# Swapping residues in a minibinder for a Sordariales methyltransferase

The target is an S-adenosyl-L-methionine-dependent methyltransferase from the fungal order Sordariales, possibly just one domain of the protein.

Target sequence: MTTPLPTLTTTPTRHPTSCTSLSLPLLSLLNRVLPSPGPPHTSSSSPTLTLSIGSGPGLLEALFLHHYPSRSASFYGVEVAPPISQLKEGKEVNTWLPEQNTVTVPGTWALVDKEMLGEVGGLVFVYPRSGGLVGRYLEEAERVEVVVWIGPWCDVEEYEEVLKVWGVRQEVPMGGEGDGEEEEGGKLVEEGEVVLVYRRRTE

The starting binder, 77 residues long: MSEEEIDKKFEEYKKLFVEALKELKKEEDNPEEFRNKAYIIQAQIFQRMFPGGGKLIPWKIRKKLIKKFEEIIEEIQ

A model of the two together, with the target as the first chain:
Amino acid sequence: MTTPLPTLTTTPTRHPTSCTSLSLPLLSLLNRVLPSPGPPHTSSSSPTLTLSIGSGPGLLEALFLHHYPSRSASFYGVEVAPPISQLKEGKEVNTWLPEQNTVTVPGTWALVDKEMLGEVGGLVFVYPRSGGLVGRYLEEAERVEVVVWIGPWCDVEEYEEVLKVWGVRQEVPMGGEGDGEEEEGGKLVEEGEVVLVYRRRTE
Amino acid sequence: MSEEEIDKKFEEYKKLFVEALKELKKEEDNPEEFRNKAYIIQAQIFQRMFPGGGKLIPWKIRKKLIKKFEEIIEEIQ
Repeated sequence: MTTPLPTLTTTPTRHPTSCTSLSLPLLSLLNRVLPSPGPPHTSSSSPTLTLSIGSGPGLLEALFLHHYPSRSASFYGVEVAPPISQLKEGKEVNTWLPEQNTVTVPGTWALVDKEMLGEVGGLVFVYPRSGGLVGRYLEEAERVEVVVWIGPWCDVEEYEEVLKVWGVRQEVPMGGEGDGEEEEGGKLVEEGEVVLVYRRRTE
Repeated sequence: MSEEEIDKKFEEYKKLFVEALKELKKEEDNPEEFRNKAYIIQAQIFQRMFPGGGKLIPWKIRKKLIKKFEEIIEEIQ
């Protein structure tokens, strides 16, 4: 038996297992800015994977895949590998994101393995704990083209110092403009939170 | 877990996956919706194959496993 995913609206809401507030416009933004999905067995000149670094309970990521299931072969949450005893006791932090969409690292200091990293075109950081790790991913992920950062207003200056060296901030429109299609209008996140989108500098 | 153990586990569950996709095909004519639902089935089977341990599988081996699932989806689609 699994706990059902919460139902989202265009108004950001909090869930106890998510650091960021959650909304349909936030998921729509992720789908619009992250690299296009592709079959994992097909050769591609563009990197197609996206990693969410430090996915924790995995709720945002699970909701994203629920709403955009075509992303299932190309989107992964990254977590520190739990001890075997915790796996057997069901005391894992990740209660939402399927194991198929989860990869592990040996510690909070570690990056995903280099072969995987070479296939990554997008990175998502939700309330990351240090700019150092963000910077290391940006340095080592040579094919990453877009980064999404979600966190509190008070952290923006610290993380933009790292991000602005690497890329250029993309303006994030508030909600969609409809021409007959599904509209995801509304706020992305609650007051006090910020969504940043950066793209690799093309020079 | 060794790559040989993972391959053996995949062969053990392959028939179940194929049969589930064939049942899905009877009810879902839309190719995009078929693929979306096939990924859900794949996630359920992956969890049964590797309860609690699937996320520990190294990426090199994971890629091969993902490719095997994708080939079956495309064959039945």

The site on the target spans helix residues such as P69, S72, E115 and E119, strand residues such as L49, Y76 and T102, and loops that include H41 and the stretch from P98 to N101. All structures and binding effects here are model predictions, not experimental findings. Each variant is compared with the baseline, the best design up to that point.

## G54K

Q: After G54K, does the binder bind the target more or less avidly?

A: Much less avidly, the prediction says. In the binder's loop, the backbone of G54 hydrogen-bonds to target E99. With lysine there, the binder finds no reliable placement. Glycine allows backbone angles that other residues resist, which may matter more here than offering a positive charge to E99.

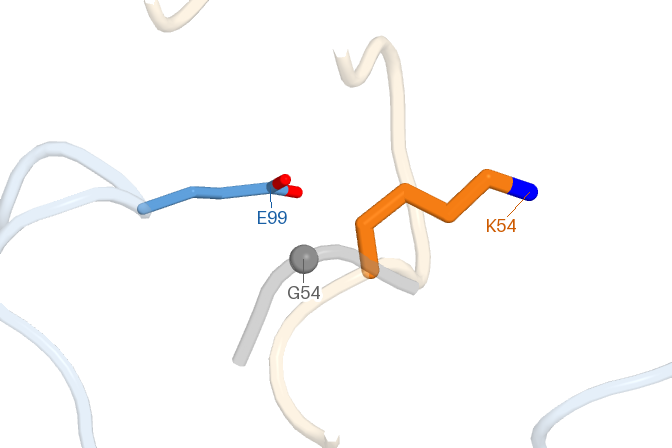
Binder swap G54K near target E99, with the old side chain in gray, the new one in orange and target residues in blue, as in all the close-ups. These views use one predicted model apiece and draw its polar contacts as dashes; the text follows the consensus of the predictions, so the two can differ.

## F46E and E74R

Q: For the variant with F46E and E74R, in which direction does binding change?

A: Sharply downward, as modelled. On binder helix 2, F46 rests against target E99 and Q100, whereas E46 only grazes Q100. R74 on helix 3 gives up contact with target H41, and binder Q42 loses its hold on Q100. A negative charge beside E99 is a plausible culprit, though either swap could contribute.

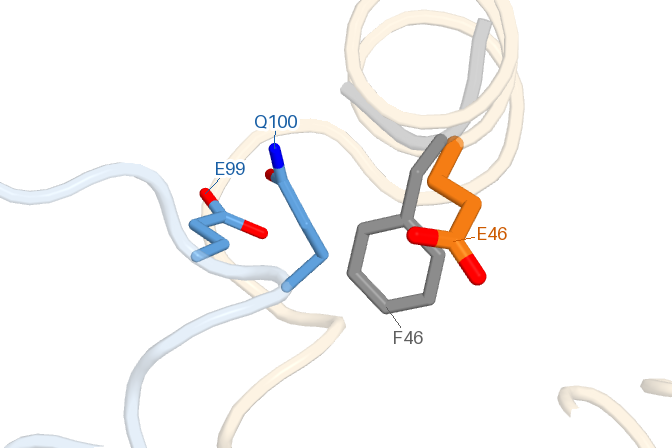
Binder swap F46E with target E99 and Q100.

## F46N and I66V

Q: F46N with I66V: good idea or bad idea for binding?

A: A bad idea by prediction, with a steep drop. Small, polar asparagine replaces the ring that covers target E99 and Q100, while valine shortens a helix 3 residue that only brushes target Y76. No dependable binding position emerges. The missing ring seems the likelier cause, but it is not tested alone.

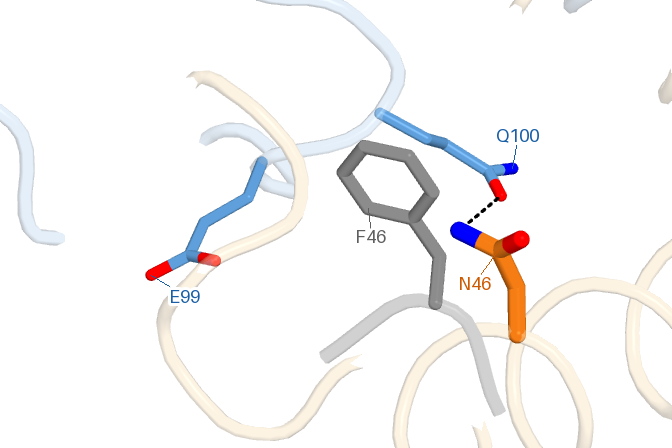
Binder swap F46N beside target E99 and Q100.

## L56Y and W59F

Q: Could L56Y and W59F give the binder a tighter hold on the target?

A: No, the predicted hold is looser. W59 on helix 3 lies against target L49, Y76, E115, M116 and E119, and hydrogen-bonds to E119. F59 keeps L49, Y76 and M116 but loses the glutamates, consistent with a smaller ring that has no NH to donate. In the loop, Y56 keeps leucine's contact with target T104 but not A81. Binder K55 also loses its backbone bond to T104, and gains at binder K60 and R62 do not appear to compensate.

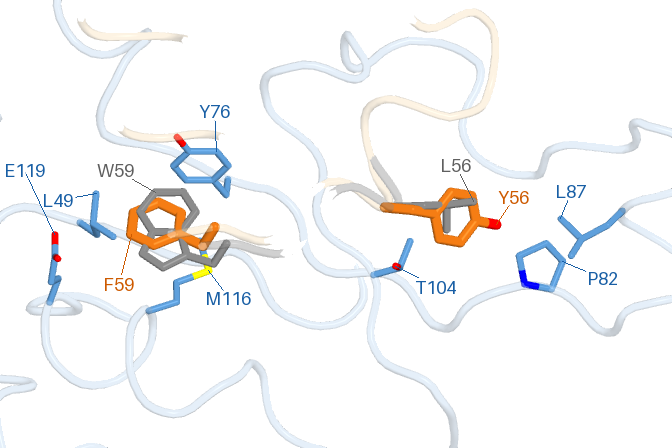
Binder swaps W59F and L56Y among target L49, Y76, T104, M116 and E119.

## W59I

Q: Can you tell me whether W59I damages or benefits the interface?

A: Binding is predicted to suffer badly. Isoleucine is hydrophobic, but it has neither tryptophan's broad face for target L49, Y76 and M116 nor its hydrogen-bond donor for E119. The complex no longer takes a well-defined arrangement. Since this swap stands alone, it suggests that greasiness is not enough at position 59.

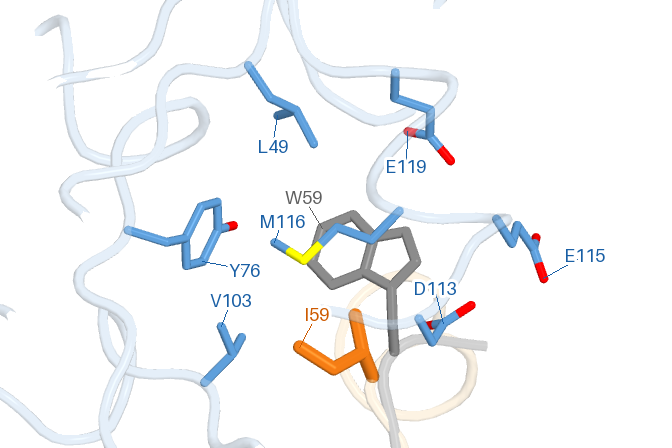
Binder swap W59I, laid onto the earlier design's pose, with target L49, Y76, E115, M116 and E119.

## A43L

Q: With A43L, does the binder bind more or less avidly?

A: More avidly, the model suggests. A43 on helix 2 touches target Q100, and the longer leucine reaches P98 as well, probably filling spare room against the proline ring. Binder Y39 gains a hydrogen bond to target N101, and binder I66 settles against Y76 and Q100. Y39 lets go of target A73, and binder L56 of A81. This variant becomes the baseline.

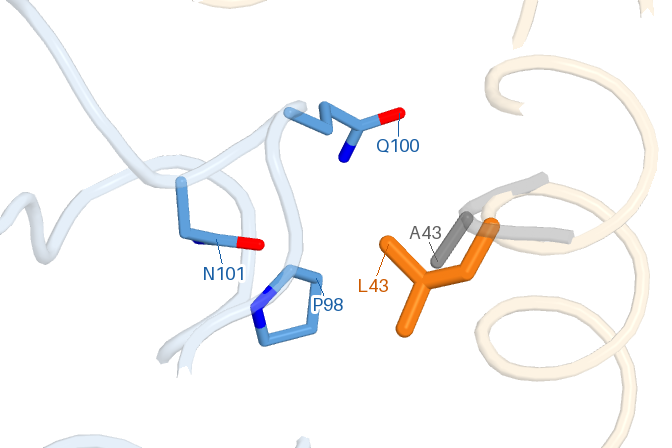
Binder swap A43L with target P98, Q100 and N101.

## F50Y and K60M

Q: Which way does binding move with F50Y and K60M?

A: Downward, according to the prediction. Loop residue 50 only skims target E99 with either ring, and helix 3 residue 60 leans on target E115 as either lysine or methionine. The contacts therefore do not explain the decline. Losing a positive charge near E115 is one possibility.

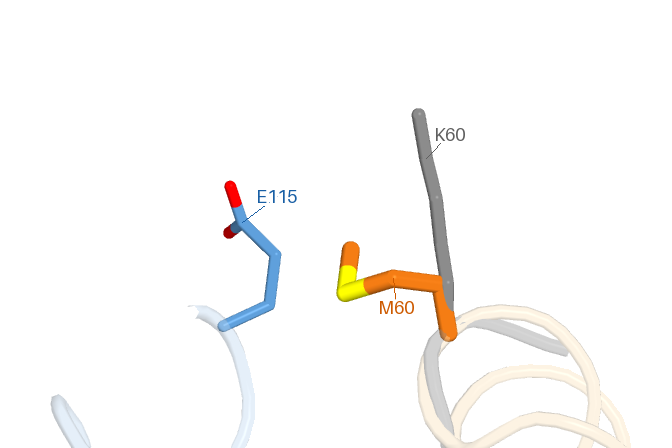
Binder swap K60M next to target E115.

## N36D and Y39V

Q: Are N36D and Y39V a good idea or a bad idea for binding?

A: A bad idea in the model, where affinity falls heavily. On helix 2, N36 touches target P69, while Y39 lies on S72 and hydrogen-bonds to N101. The variant has no convincing docked position. Valine lacks tyrosine's reach and suits a helix less well, and aspartate adds a charge beside a nonpolar proline, so either could be responsible.

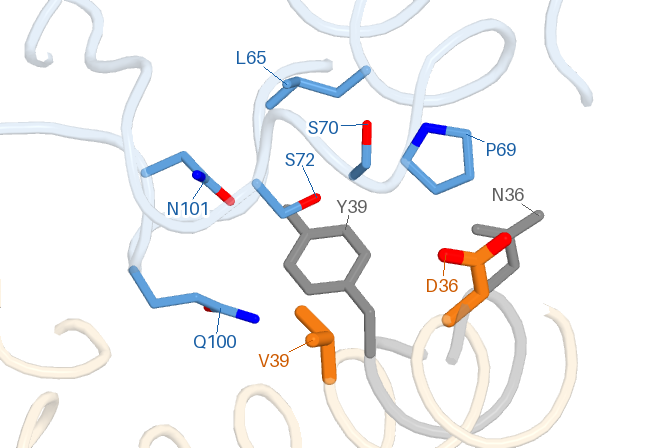
Binder swaps Y39V and N36D near target P69, S72 and N101.

## Y39N and E74Q

Q: Could Y39N and E74Q tighten the binder's hold?

A: No, the computed hold is far looser. N39 hydrogen-bonds to target S72 and the backbone of P69, replacing tyrosine's packing on S72 and its bond to N101. Q74 keeps the packing and hydrogen bond that E74 makes with target H41. Binder K55 loses a backbone bond to target E99, and binder I66 leaves Q100. The new polar bonds seem a poor trade for the ring, although E74Q may contribute.

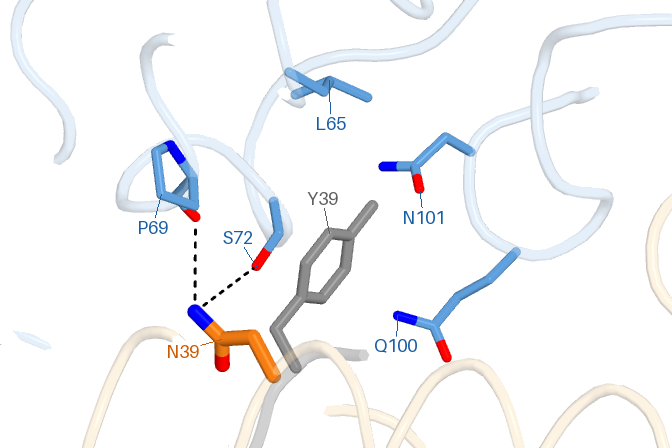
Binder swap Y39N with target P69, S72 and N101.

## F46N and R62F

Q: Would F46N together with R62F damage or benefit the interface?

A: The predicted damage is severe. R62 on helix 3 hydrogen-bonds to the target backbone at Q100 and T102, which a phenylalanine side chain cannot do. F46N also removes the ring over target E99 and Q100. Both swaps disturb the grip on the same stretch, which may be why no clear binding mode remains.

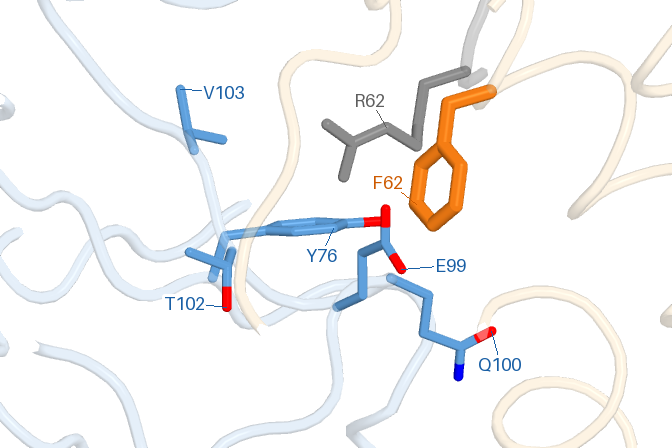
Binder swap R62F with target E99, Q100 and T102.

## Q42H and F50S

Q: After Q42H and F50S, is binding more or less avid?

A: Far less avid, going by the model. Q42 on helix 2 touches and hydrogen-bonds to target Q100, a geometry the stiffer histidine may not match. F50 scarcely meets target E99, but shrinking it to serine could unsettle the binder's own loop. The variant cannot be placed with confidence, so these explanations remain guesses.

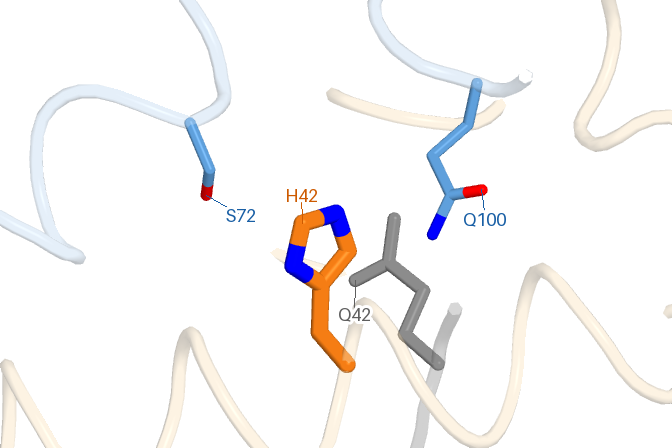
Binder swap Q42H near target S72 and Q100.

## N36D and K63E

Q: For N36D with K63E, what is the direction of any change in binding?

A: Strongly downward, by prediction. K63 on helix 3 forms a salt bridge with target E119, and glutamate would turn that attraction into repulsion. N36D again puts a charge where the binder meets target P69. No trustworthy complex results, and the effects cannot be separated.

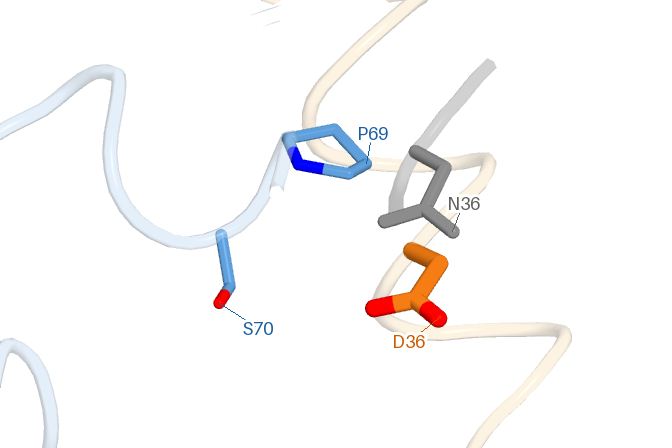
Binder swap N36D near target P69 and S70.

## R62Y and K63E

Q: R62Y plus K63E: good idea or bad idea?

A: A bad idea as computed, with a large loss of binding. Tyrosine is unlikely to reproduce arginine's bonds to the target backbone at Q100 and T102, and E63 cannot pair with target E119. The binder has no settled position, perhaps because helix 3 loses neighbouring positive charges that face an acidic surface.

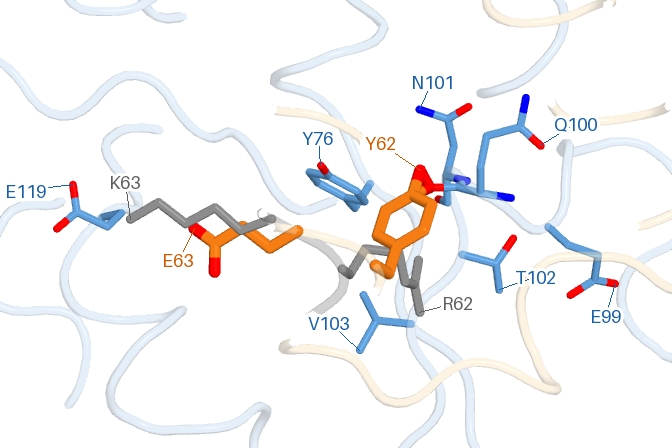
Binder swaps R62Y and K63E with target Q100, T102 and E119.

## F46H and K63E

Q: Might F46H and K63E give a tighter hold?

A: No, a much looser hold is expected. H46 stays on target Q100 but loses E99. E63 gives up the salt bridge to target E119 and only brushes L49, A73 and Y76. Helix 2 contacts shift: binder R35 and Y39 gain target P69, while N36 leaves it and Y39 loses its bond to N101. Charge repulsion and the smaller, more polar ring may both matter.

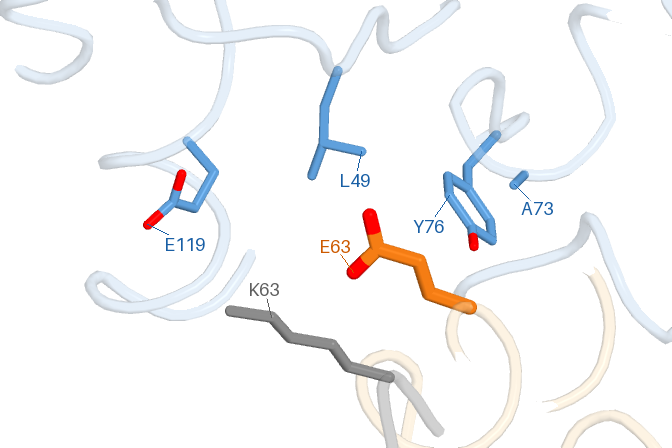
Binder swap K63E among target L49, A73, Y76 and E119.

## Y13F and L43Y

Q: Can you tell me whether Y13F and L43Y harm or help the interface?

A: Binding suffers greatly in the prediction. Residue 13 on helix 1 makes no lasting target contact in either form. Y43 keeps leucine's contact with target P98 but loses Q100. Binder Y39 and Q42 lose their hydrogen bonds to N101 and Q100, and binder F46 leaves E99. Tyrosine may be too bulky here, though Y13F could also affect the binder's fold.

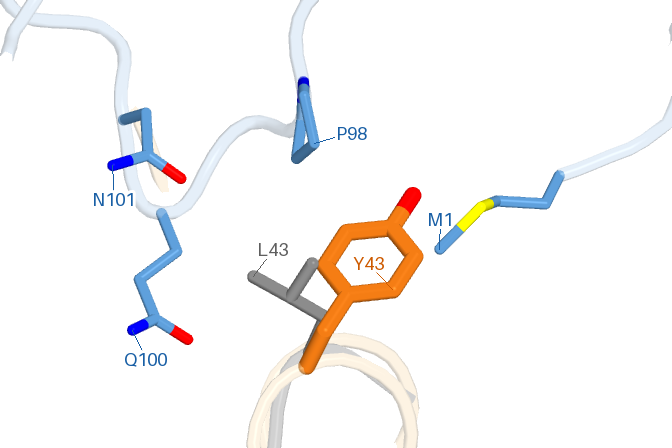
Binder swap L43Y with target P98, Q100 and N101.

## G53Q and K67E

Q: After G53Q and K67E, does the binder bind more or less avidly?

A: More avidly, the model indicates. Loop residue G53 has a backbone hydrogen bond to target E99, whereas Q53 hardly reaches it. On helix 3, K67 has no consistent partner, but E67 rests against target P40. Binder R35 now touches target P69 and bonds to its backbone, and binder Y39 gains L65. Meanwhile N36 leaves P69, Y39 loses its N101 bond and Q42 stops packing on Q100. The gain may come from this reseating, and neither swap can claim it alone. Both are carried forward.

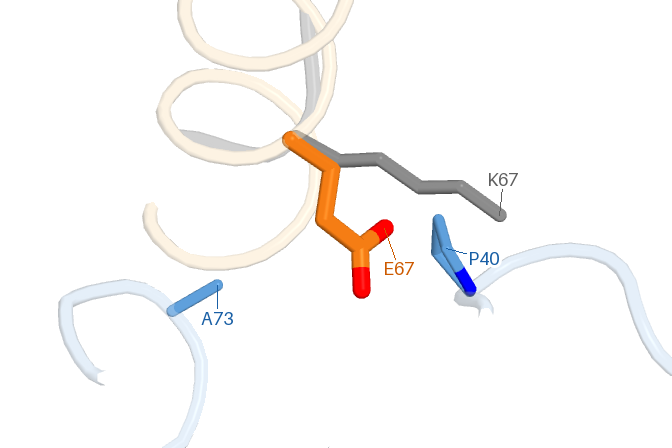
Binder swap K67E with target P40 and A73, the old binder laid onto the new pose.

## The resulting design

The best design combines A43L, G53Q and K67E. It is predicted to bind far better than the starting binder, and its modelled interface is confident.

Final sequence: MSEEEIDKKFEEYKKLFVEALKELKKEEDNPEEFRNKAYIIQLQIFQRMFPGQGKLIPWKIRKKLIEKFEEIIEEIQ

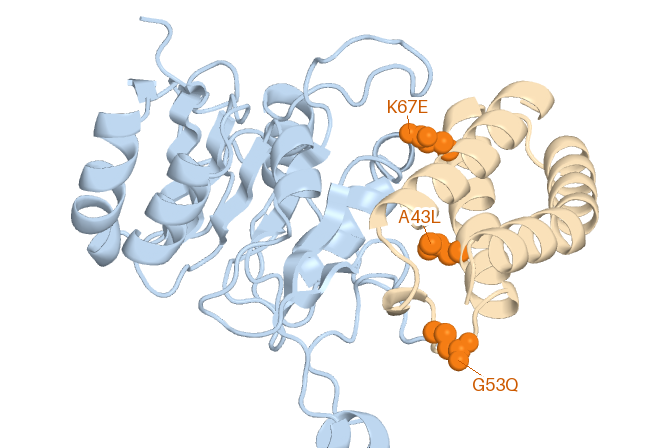
The whole final complex, with the target in pale blue, the binder in pale orange and side chains that differ from the start as orange spheres.

## What this target wants from a binder

The predictions favor surrounding the target's P98 to T102 stretch. Binder L43 supplies a medium-sized hydrophobic side chain for P98 and Q100, F46 supplies a nonpolar ring, and Q42 bonds to Q100. R62 donates hydrogen bonds to the target backbone, while the backbone of G54 bonds to E99. Glycine is preferred at 54, although position 53 accepts glutamine alongside K67E.

They also favor tryptophan at binder position 59, which finally lies on target L49, E115 and M116 and bonds to D113, and tyrosine at 39, across target L65, H66, P69 and S72. Binder K55 and K60 pair with target E79 and E115, while R35 and E67 extend the interface to P69 and P40. Lysine remains the choice at 63, though it ends up against target L49 and A73 without its E119 salt bridge.

The clearest swaps to avoid are G54K and W59I, each predicted to be very costly alone. Evidence from paired swaps also argues against polar residues at 46, small ones at 39, tyrosine at 43, aromatics at 62 and glutamate at 63.